# Editing an antibody Fv against a DUF551 domain-containing protein

The surface that the Fv covered on this DUF551 domain-containing protein was strongly acidic, with glutamate-rich loops bordering strands that exposed a hydrophobic patch.

Target sequence: MTTDNWIKVEEKLPNENETVWITNGKGWVALGCLAYVEDGYLWGISNGEIYPKDGKIMTEVDLEEELDVKFWHSVPDIPKILKQTTQDDNTR

Starting Fv: VH: QVQLVESGPALVKPTQTLTLTCSFSGFSLSATRVTISWIRQPPGKALEWLALILSERYKLYSSSLKTRLTISKDTSKSQVVLTMTNMDPVDTATYYCARVTYDVALDTAFLSLWGRGTLVTVSS VL: QPVLTQPPSASGTPGQRVTISCSGSSSNIESNGVSWYQQVPGTAPKLLIYGNSVRRSGVPDRFSGSKSATSASLAISGLQSEDEADYYCAAGDGPRSLASVFGGGTKLTVL

In silico complex, binder last:
């Protein structure tokens, strides 16, 4: 039984517009997302451009066809101080 | 900081094959995550999208030019190579490479960073 | 021929608001986010806006974008002389596509 609540990709995928922690379980951890492009899913790794939108943490990603993602974990919602803003942040 | 630089011949004769290289640098760790697109612009005319490579197994080409284009990626050299066969004077243009970035929240791809471009003239 | 339709030119005087339209179809603009690029003569294009309305970091607030159905619009308020440039819209070619199609470009003149 794990106590860290990481989810196996083979058991469940994250929502396709959800920023999550991702790992291959061996040597790297990154922020990323699962994207549906063309006719299939690709993993994307955050390029470091991270911004708040609709109460959530969002990120620009670089898509990678052969990224070996085995596990993922949810990220916290945006900090409470930013939740007092009701408008989307269009500045990058 | 990521930078893109196009290189290739300034002058090509009709019927020859053009080879262009996009060299990218400034990544912290890995070049495997760099998706590159090629775009051209004839002098005084509009931008025209040519091709994209994410990986050797994920490539897209302009439908009108796909029989003349080949794109490849060498991650060890941080380079993308575009070849275009059977060049003609109408192919005279500035050729750009650009980084393709995706935003899942907005369900969109965009050309986040452009190289300076390289002018290729096709003449006898 | 460009897939997306833009007016070939637009003009305004300093301080005015100018809009540039971009018309497409259900397979490009309607199904994808729209991006806008500025090209100052003699230079490479630069990303201004993506995802219909999200300004890239460093782009002034006077630039804004919008989309309705198969049409998109770039607005420039408080027009300045350095805004004189060519402007291109782009969208994915097909739903959730990484392939792009461009507009024909609009030459903006600041009088």
């Amino acid at each position: 039984m794990t106590t860290d609540n990481w989810i196996k990709v083979e058991e469940k995928l994250p929502n396709e517009n959800e920023t999550v922690w991702i790992t291959n379980g061996k040597g790297w951890v990154a922020l990323g997302c699962l994207a549906y492009v063309e006719d299939g899913y690709l993993w994307g790794i955050s390029n470091g451009e991270i911004y708040p939108k609709d109460g959530k943490i969002m990120t620009e990603v670089d898509l990678e066809e052969e990224l070996d993602v085995k596990f993922w974990h949810s990220v916290p919602d945006i900090p409470k101080i930013l939740k007092q803003t009701t408008q989307d942040d269009n500045t990058r | 900081q990521v930078q893109l630089v196009e290189s290739g011949p300034a002058l090509v004769k009709p019927t020859q094959t053009l080879t262009l290289t996009c060299s990218f640098s400034g990544f912290s760790l890995s070049a495997t995550r760099v998706t590159i697109s090629w775009i051209r612009q004839p002098p005084g005319k509009a931008l025209e999208w040519l091709a994209l490579i994410l990986s050797e197994r994920y490539k897209l080409y302009s439908s009108s030019l796909k029989t003349r284009l080949t794109i490849s990626k060498d991650t060890s050299k941080s380079q993308v190579v575009l070849t275009m066969t059977n060049m003609d004077p109408v192919d005279t243009a500035t050729y750009y490479c650009a980084r393709v970035t995706y935003d899942v929240a907005l369900d969109t791809a965009f050309l986040s960073l452009w190289g300076r471009g390289t002018l290729v003239t096709v003449s006898s | 021929q460009p897939v997306l339709t833009q007016p070939p030119s637009a003009s305004g005087t300093p301080g005015q608001r100018v809009t540039i339209s971009c018309s497409g179809s259900s397979s490009n603009i309607e199904s994808n986010g729209v991006s806008w690029y500025q090209q100052v003569p003699g230079t490479a294009p630069k990303l201004l806006i993506y995802g219909n309305s999200v300004r890239r970091s460093g782009v002034p607030d006077r630039f804004s974008g919008s989309k309705s159905a198969t049409s998109a619009s770039l607005a420039i308020s408080g027009l300045q002389s350095e805004d004189e440039a060519d402007y291109y819209c782009a969208a994915g070619d097909g739903p959730r596509s990484l392939a792009s199609v461009f507009g024909g470009g609009t030459k903006l003149t600041v009088l």

All structures were computed, and each effect on binding was estimated from the modelled interface rather than measured. Binder residues are marked HC (heavy chain) or LC (light chain), and unmarked residues belong to the target. Numbering is sequential along each chain. The reference is the best design so far.

## Round 1: HC 58 and 60

Two edits in CDR-H2, Y to F at position 58 and L to R at position 60, were predicted to boost binding and entered the reference. HC L60 had rested against target E38, whereas arginine formed a salt bridge with it. HC F58 only grazed E38 and L42, where the tyrosine had packed, so the charge pair was the likelier source of the gain.

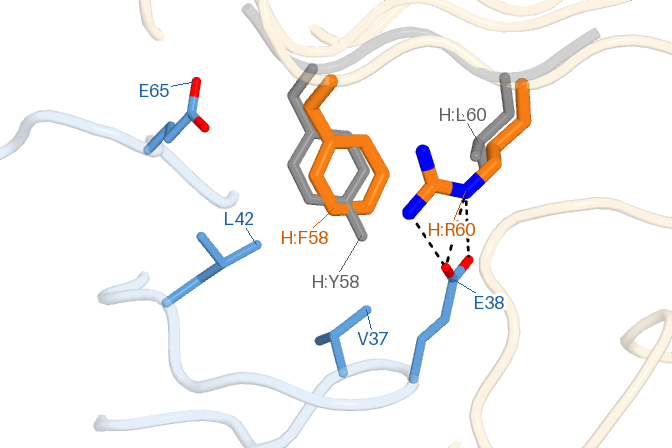
HC Y to F at position 58 and L to R at position 60 near target V37, E38, L42 and E65, with old side chains gray, new ones orange and target residues blue. Dashes in these pictures mark polar contacts in a single prediction; the description keeps to bonds found in a majority of the models.

## Round 2: HC 33 and 110

With HC R to K at position 33 and F to Y at position 110, predicted binding was reduced. In CDR-H1, the shorter lysine lost arginine's salt bridge to E64 and contact with I45, while HC T32 also released E64. These losses apparently outweighed a new hydrogen bond from HC Y110, in CDR-H3, to E60.

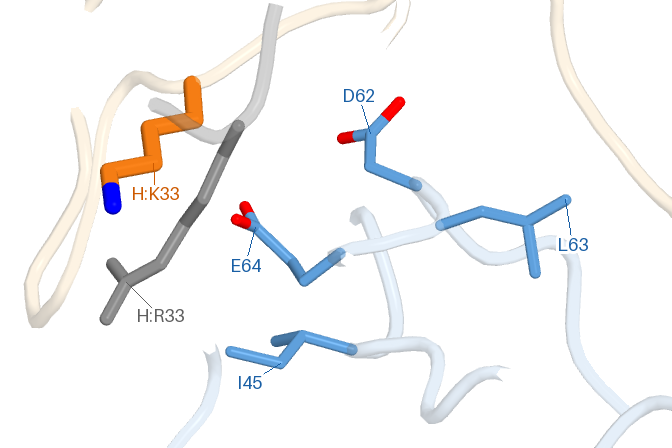
HC R to K at position 33, with target I45, D62, L63 and E64.

## Round 3: HC 58 and LC 98

HC F to M at position 58 and LC L to R at position 98 produced a large predicted loss. The complex could not be modelled reliably, leaving the new contacts unknown. LC L98, in CDR-L3, had covered V37 and L63, a nonpolar site probably ill suited to a charge.

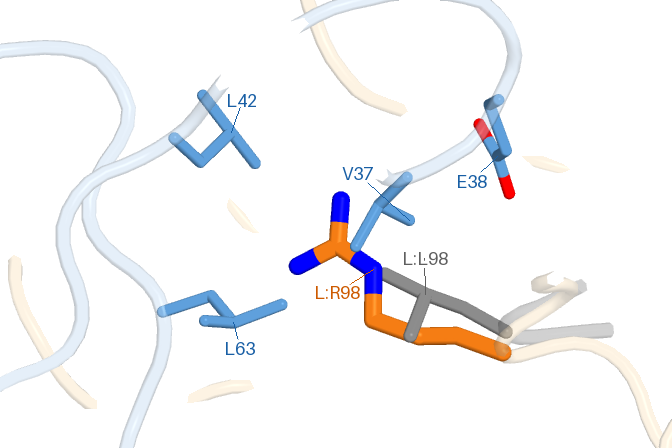
LC L to R at position 98, with target V37, E38, L42 and L63.

## Round 4: HC 33 and 105

After HC R to H at position 33 and A to M at position 105, predicted affinity was lower. Histidine hydrogen-bonded to E64 in place of the salt bridge, and HC T32 again lost its hold there. In CDR-H3, HC M105 reached K56 as well as M58, which seemingly did not compensate.

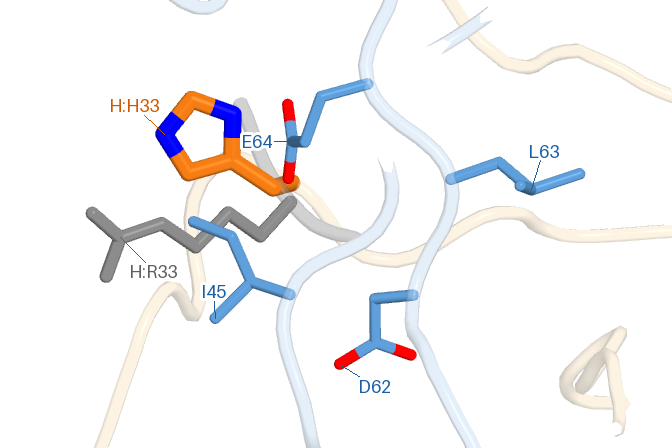
HC R to H at position 33, with target I45, D62, L63 and E64.

## Round 5: HC 58 and LC 53

HC F to G at position 58 and LC S to N at position 53 left predicted binding essentially unchanged, and the reference stayed. The glycine backbone hydrogen-bonded to E65, while LC N53 in CDR-L2 merely brushed N90, as serine had. The ring of HC F58 therefore looked dispensable.

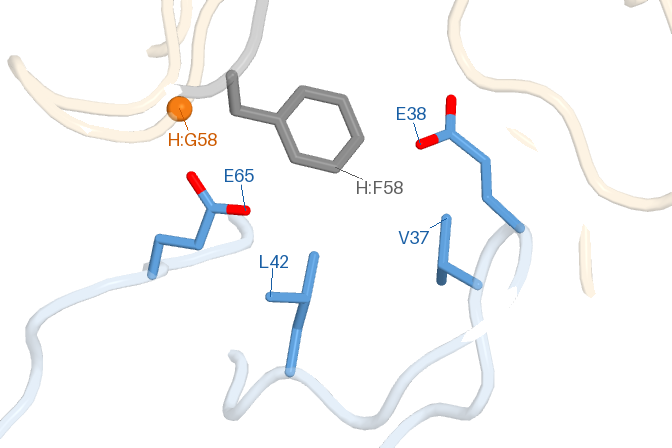
HC F to G at position 58, with target V37, E38, L42 and E65.

## Round 6: LC 96 and 97

In CDR-L3, R to V at position 96 and S to H at position 97 were predicted to diminish binding. LC R96 had paired with E16, lain against Y36 and made a backbone hydrogen bond with E38. Short, uncharged valine kept none of these, and a backbone hydrogen bond between LC H97 and E38 was apparently too little in return.

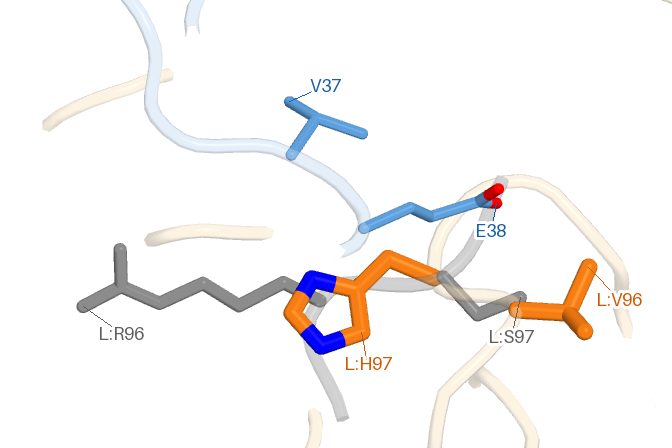
LC R to V at position 96 and S to H at position 97 near target V37 and E38, with the old binder overlaid on the new pose.

## Round 7: HC 55 and LC 56

HC S to T at position 55 with LC R to V at position 56 was predicted to destabilize the complex severely. Threonine preserved the CDR-H2 hydrogen bond to E65. Valine removed the CDR-L2 salt bridge to E60 and found no lasting partner, making it the more probable cause.

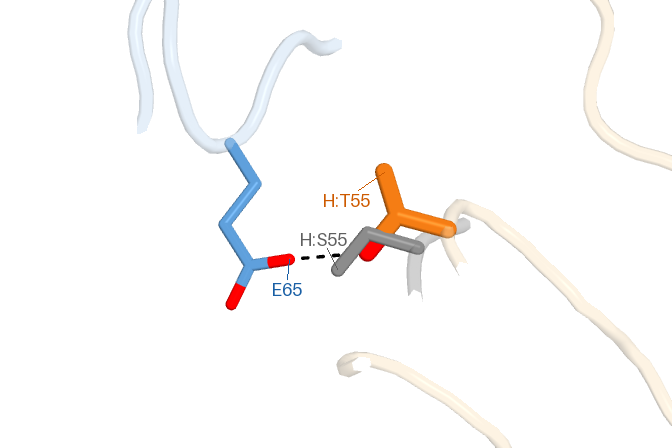
HC S to T at position 55, with target E65.

## Round 8: HC 102 and 109

The CDR-H3 edits Y to K at position 102 and A to F at position 109 gave a predicted gain and were carried forward. Lysine kept tyrosine's packing against A35 and V61 and its backbone hydrogen bond with V61, but gave up V37 and L63. HC F109 covered L63, which alanine had not reached, so the edits may have complemented each other. HC V104 also gained a backbone hydrogen bond with T59.

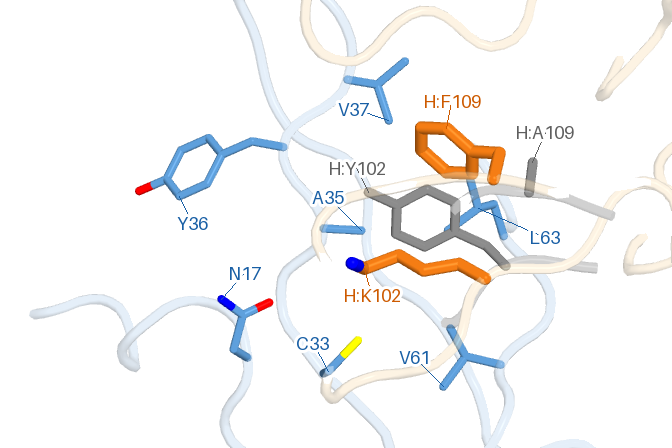
HC Y to K at position 102 and A to F at position 109, with target residues including A35, V37, V61 and L63.

## Round 9: HC 60 and 102

HC R to L at position 60 and K to Y at position 102, both reversions, lowered predicted affinity. Tyrosine added packing on C33 and L63, but leucine could only lean on E38 without pairing with its charge. Removing positive charges from this acidic interface was a plausible cost.

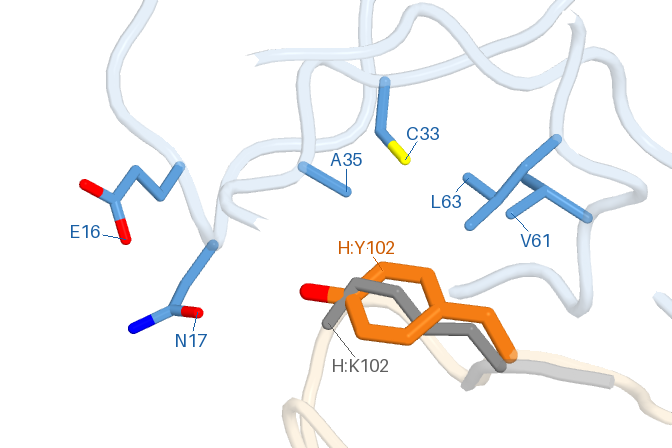
HC K to Y at position 102, with target E16, N17, C33, A35, V61 and L63.

## Round 10: LC 50 and 53

LC Y to W at position 50, in the framework, and S to R at position 53 brought a predicted loss. Both sites had been loosely engaged; now tryptophan lay against R92 and arginine hydrogen-bonded to N90. However, LC R53 also approached target K53, suggesting repulsion, and CDR-H3 lost packing on E18, T19 and Y51.

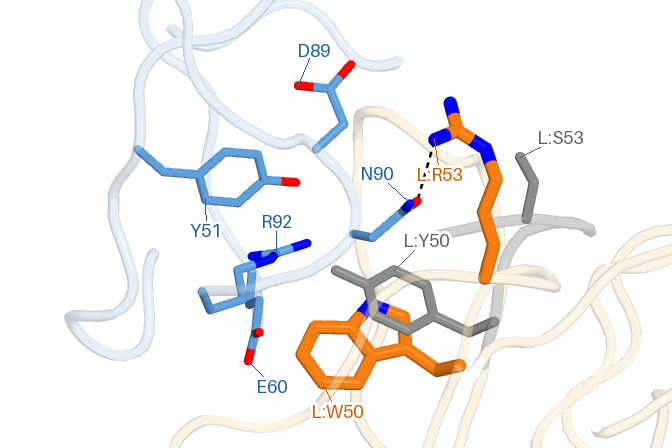
LC Y to W at position 50 and S to R at position 53, with target Y51, E60, D89, N90 and R92.

## Round 11: HC 58 and LC 98

With HC F to V at position 58 and LC L to E at position 98, predicted binding was sharply reduced. HC V58 maintained contact with V37, whereas LC E98 largely withdrew from it. Glutamate probably suited neither the hydrophobic patch nor its acidic surroundings.

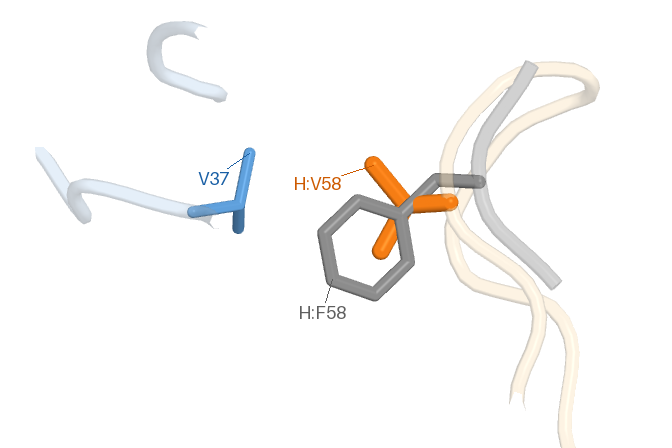
HC F to V at position 58 near target V37, with the old binder overlaid on the new pose.

## Round 12: HC 32, 60, 110 and LC 53

HC T to S at position 32, R to L at position 60 and F to G at position 110, plus LC S to D at position 53, were predicted to diminish binding. HC S32 retained the hydrogen bond to E64, and HC F110 and LC S53 had made only glancing contacts. The clearest suspect was the lost salt bridge between HC R60 and E38.

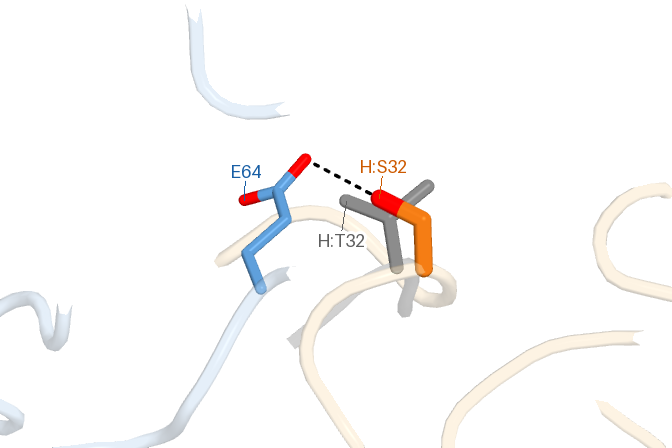
HC T to S at position 32, with target E64.

## Round 13: HC 32, 34, 106 and LC 54

HC T to S at position 32, V to L at position 34 and L to S at position 106, plus LC V to T at position 54, were predicted to stabilize the complex and joined the reference. Their own contacts did not explain this: the new residues, in CDR-H1, CDR-H3 and CDR-L2, had little or no target contact, and HC S32 lacked threonine's hydrogen bond to E64. The effect may have been indirect, since HC K102 gained packing on C33 and a hydrogen bond to the E16 backbone, while HC S55 settled against E65.

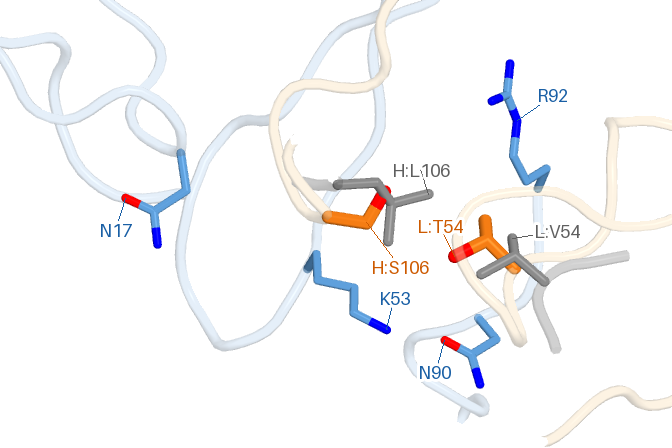
LC V to T at position 54 and HC L to S at position 106, with target N17, K53, N90 and R92.

## Round 14: HC 33, 104, 107 and LC 56

Following HC R to Y at position 33, V to Y at position 104 and D to R at position 107, plus LC R to E at position 56, predicted affinity was far lower. No trustworthy model of the complex emerged. The edits removed the arginines paired with E64 and E60, and tyrosine may have been too bulky where HC V104 had nestled among N17, C33 and M58.

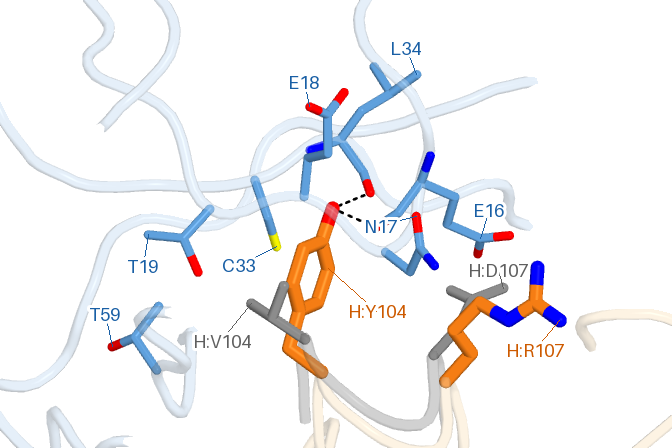
HC V to Y at position 104 and D to R at position 107, with target residues including E16, N17, C33 and T59.

## Round 15: HC 54, 57 and LC 50, 55

HC L to V at position 54 and R to S at position 57, with LC Y to T at position 50 and R to A at position 55, resulted in a predicted loss. HC V54 no longer reached L63, and HC S57 offered a hydrogen bond to E65 instead of salt bridges to E65 and E66. LC T50 lost the hydrogen bonds to E60 and R92, and LC A55 the salt bridge to D88. Any of these shortened side chains could have contributed.

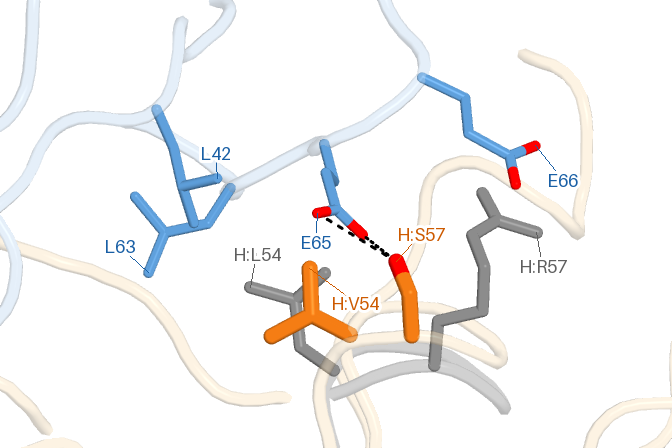
HC L to V at position 54 and R to S at position 57, with target L42, L63, E65 and E66.

## The final design and what the predictions favored

The best design came from round 13 and included the edits of rounds 1 and 8. Its predicted binding was greatly improved over the start.

Final Fv: VH: QVQLVESGPALVKPTQTLTLTCSFSGFSLSASRLTISWIRQPPGKALEWLALILSERFKRYSSSLKTRLTISKDTSKSQVVLTMTNMDPVDTATYYCARVTKDVASDTFFLSLWGRGTLVTVSS VL: QPVLTQPPSASGTPGQRVTISCSGSSSNIESNGVSWYQQVPGTAPKLLIYGNSTRRSGVPDRFSGSKSATSASLAISGLQSEDEADYYCAAGDGPRSLASVFGGGTKLTVL

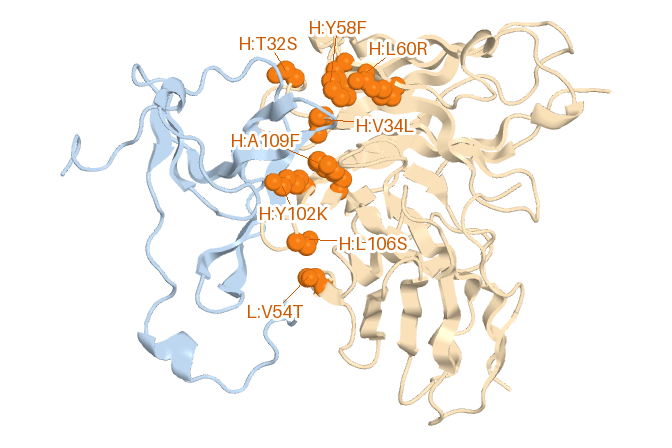
The final complex, with the target pale blue, the binder pale orange and side chains that differ from the start as orange spheres.

The predictions favored long, positive side chains facing the target's carboxylates: HC R33 at E64, HC R60 at E38, LC R56 at E60 and LC R96 at E16. HC R57, HC R99 and LC R55 added salt bridges to E65 and E66, D62, and D88, respectively. Nonpolar residues suited the hydrophobic patch, with LC L98 on V37 and L63 and HC L54 on L42 and L63. In CDR-H3, HC K102 and the compact HC V104 combined side-chain packing with backbone hydrogen bonds to the strand at V61 and T59. HC position 58 appeared more tolerant.

Because edits always came in groups, these individual roles remain inferences. The predictions argued against replacing salt-bridging arginines (even with lysine at HC 33), placing a positive charge beside target K53, or introducing either charge at LC 98.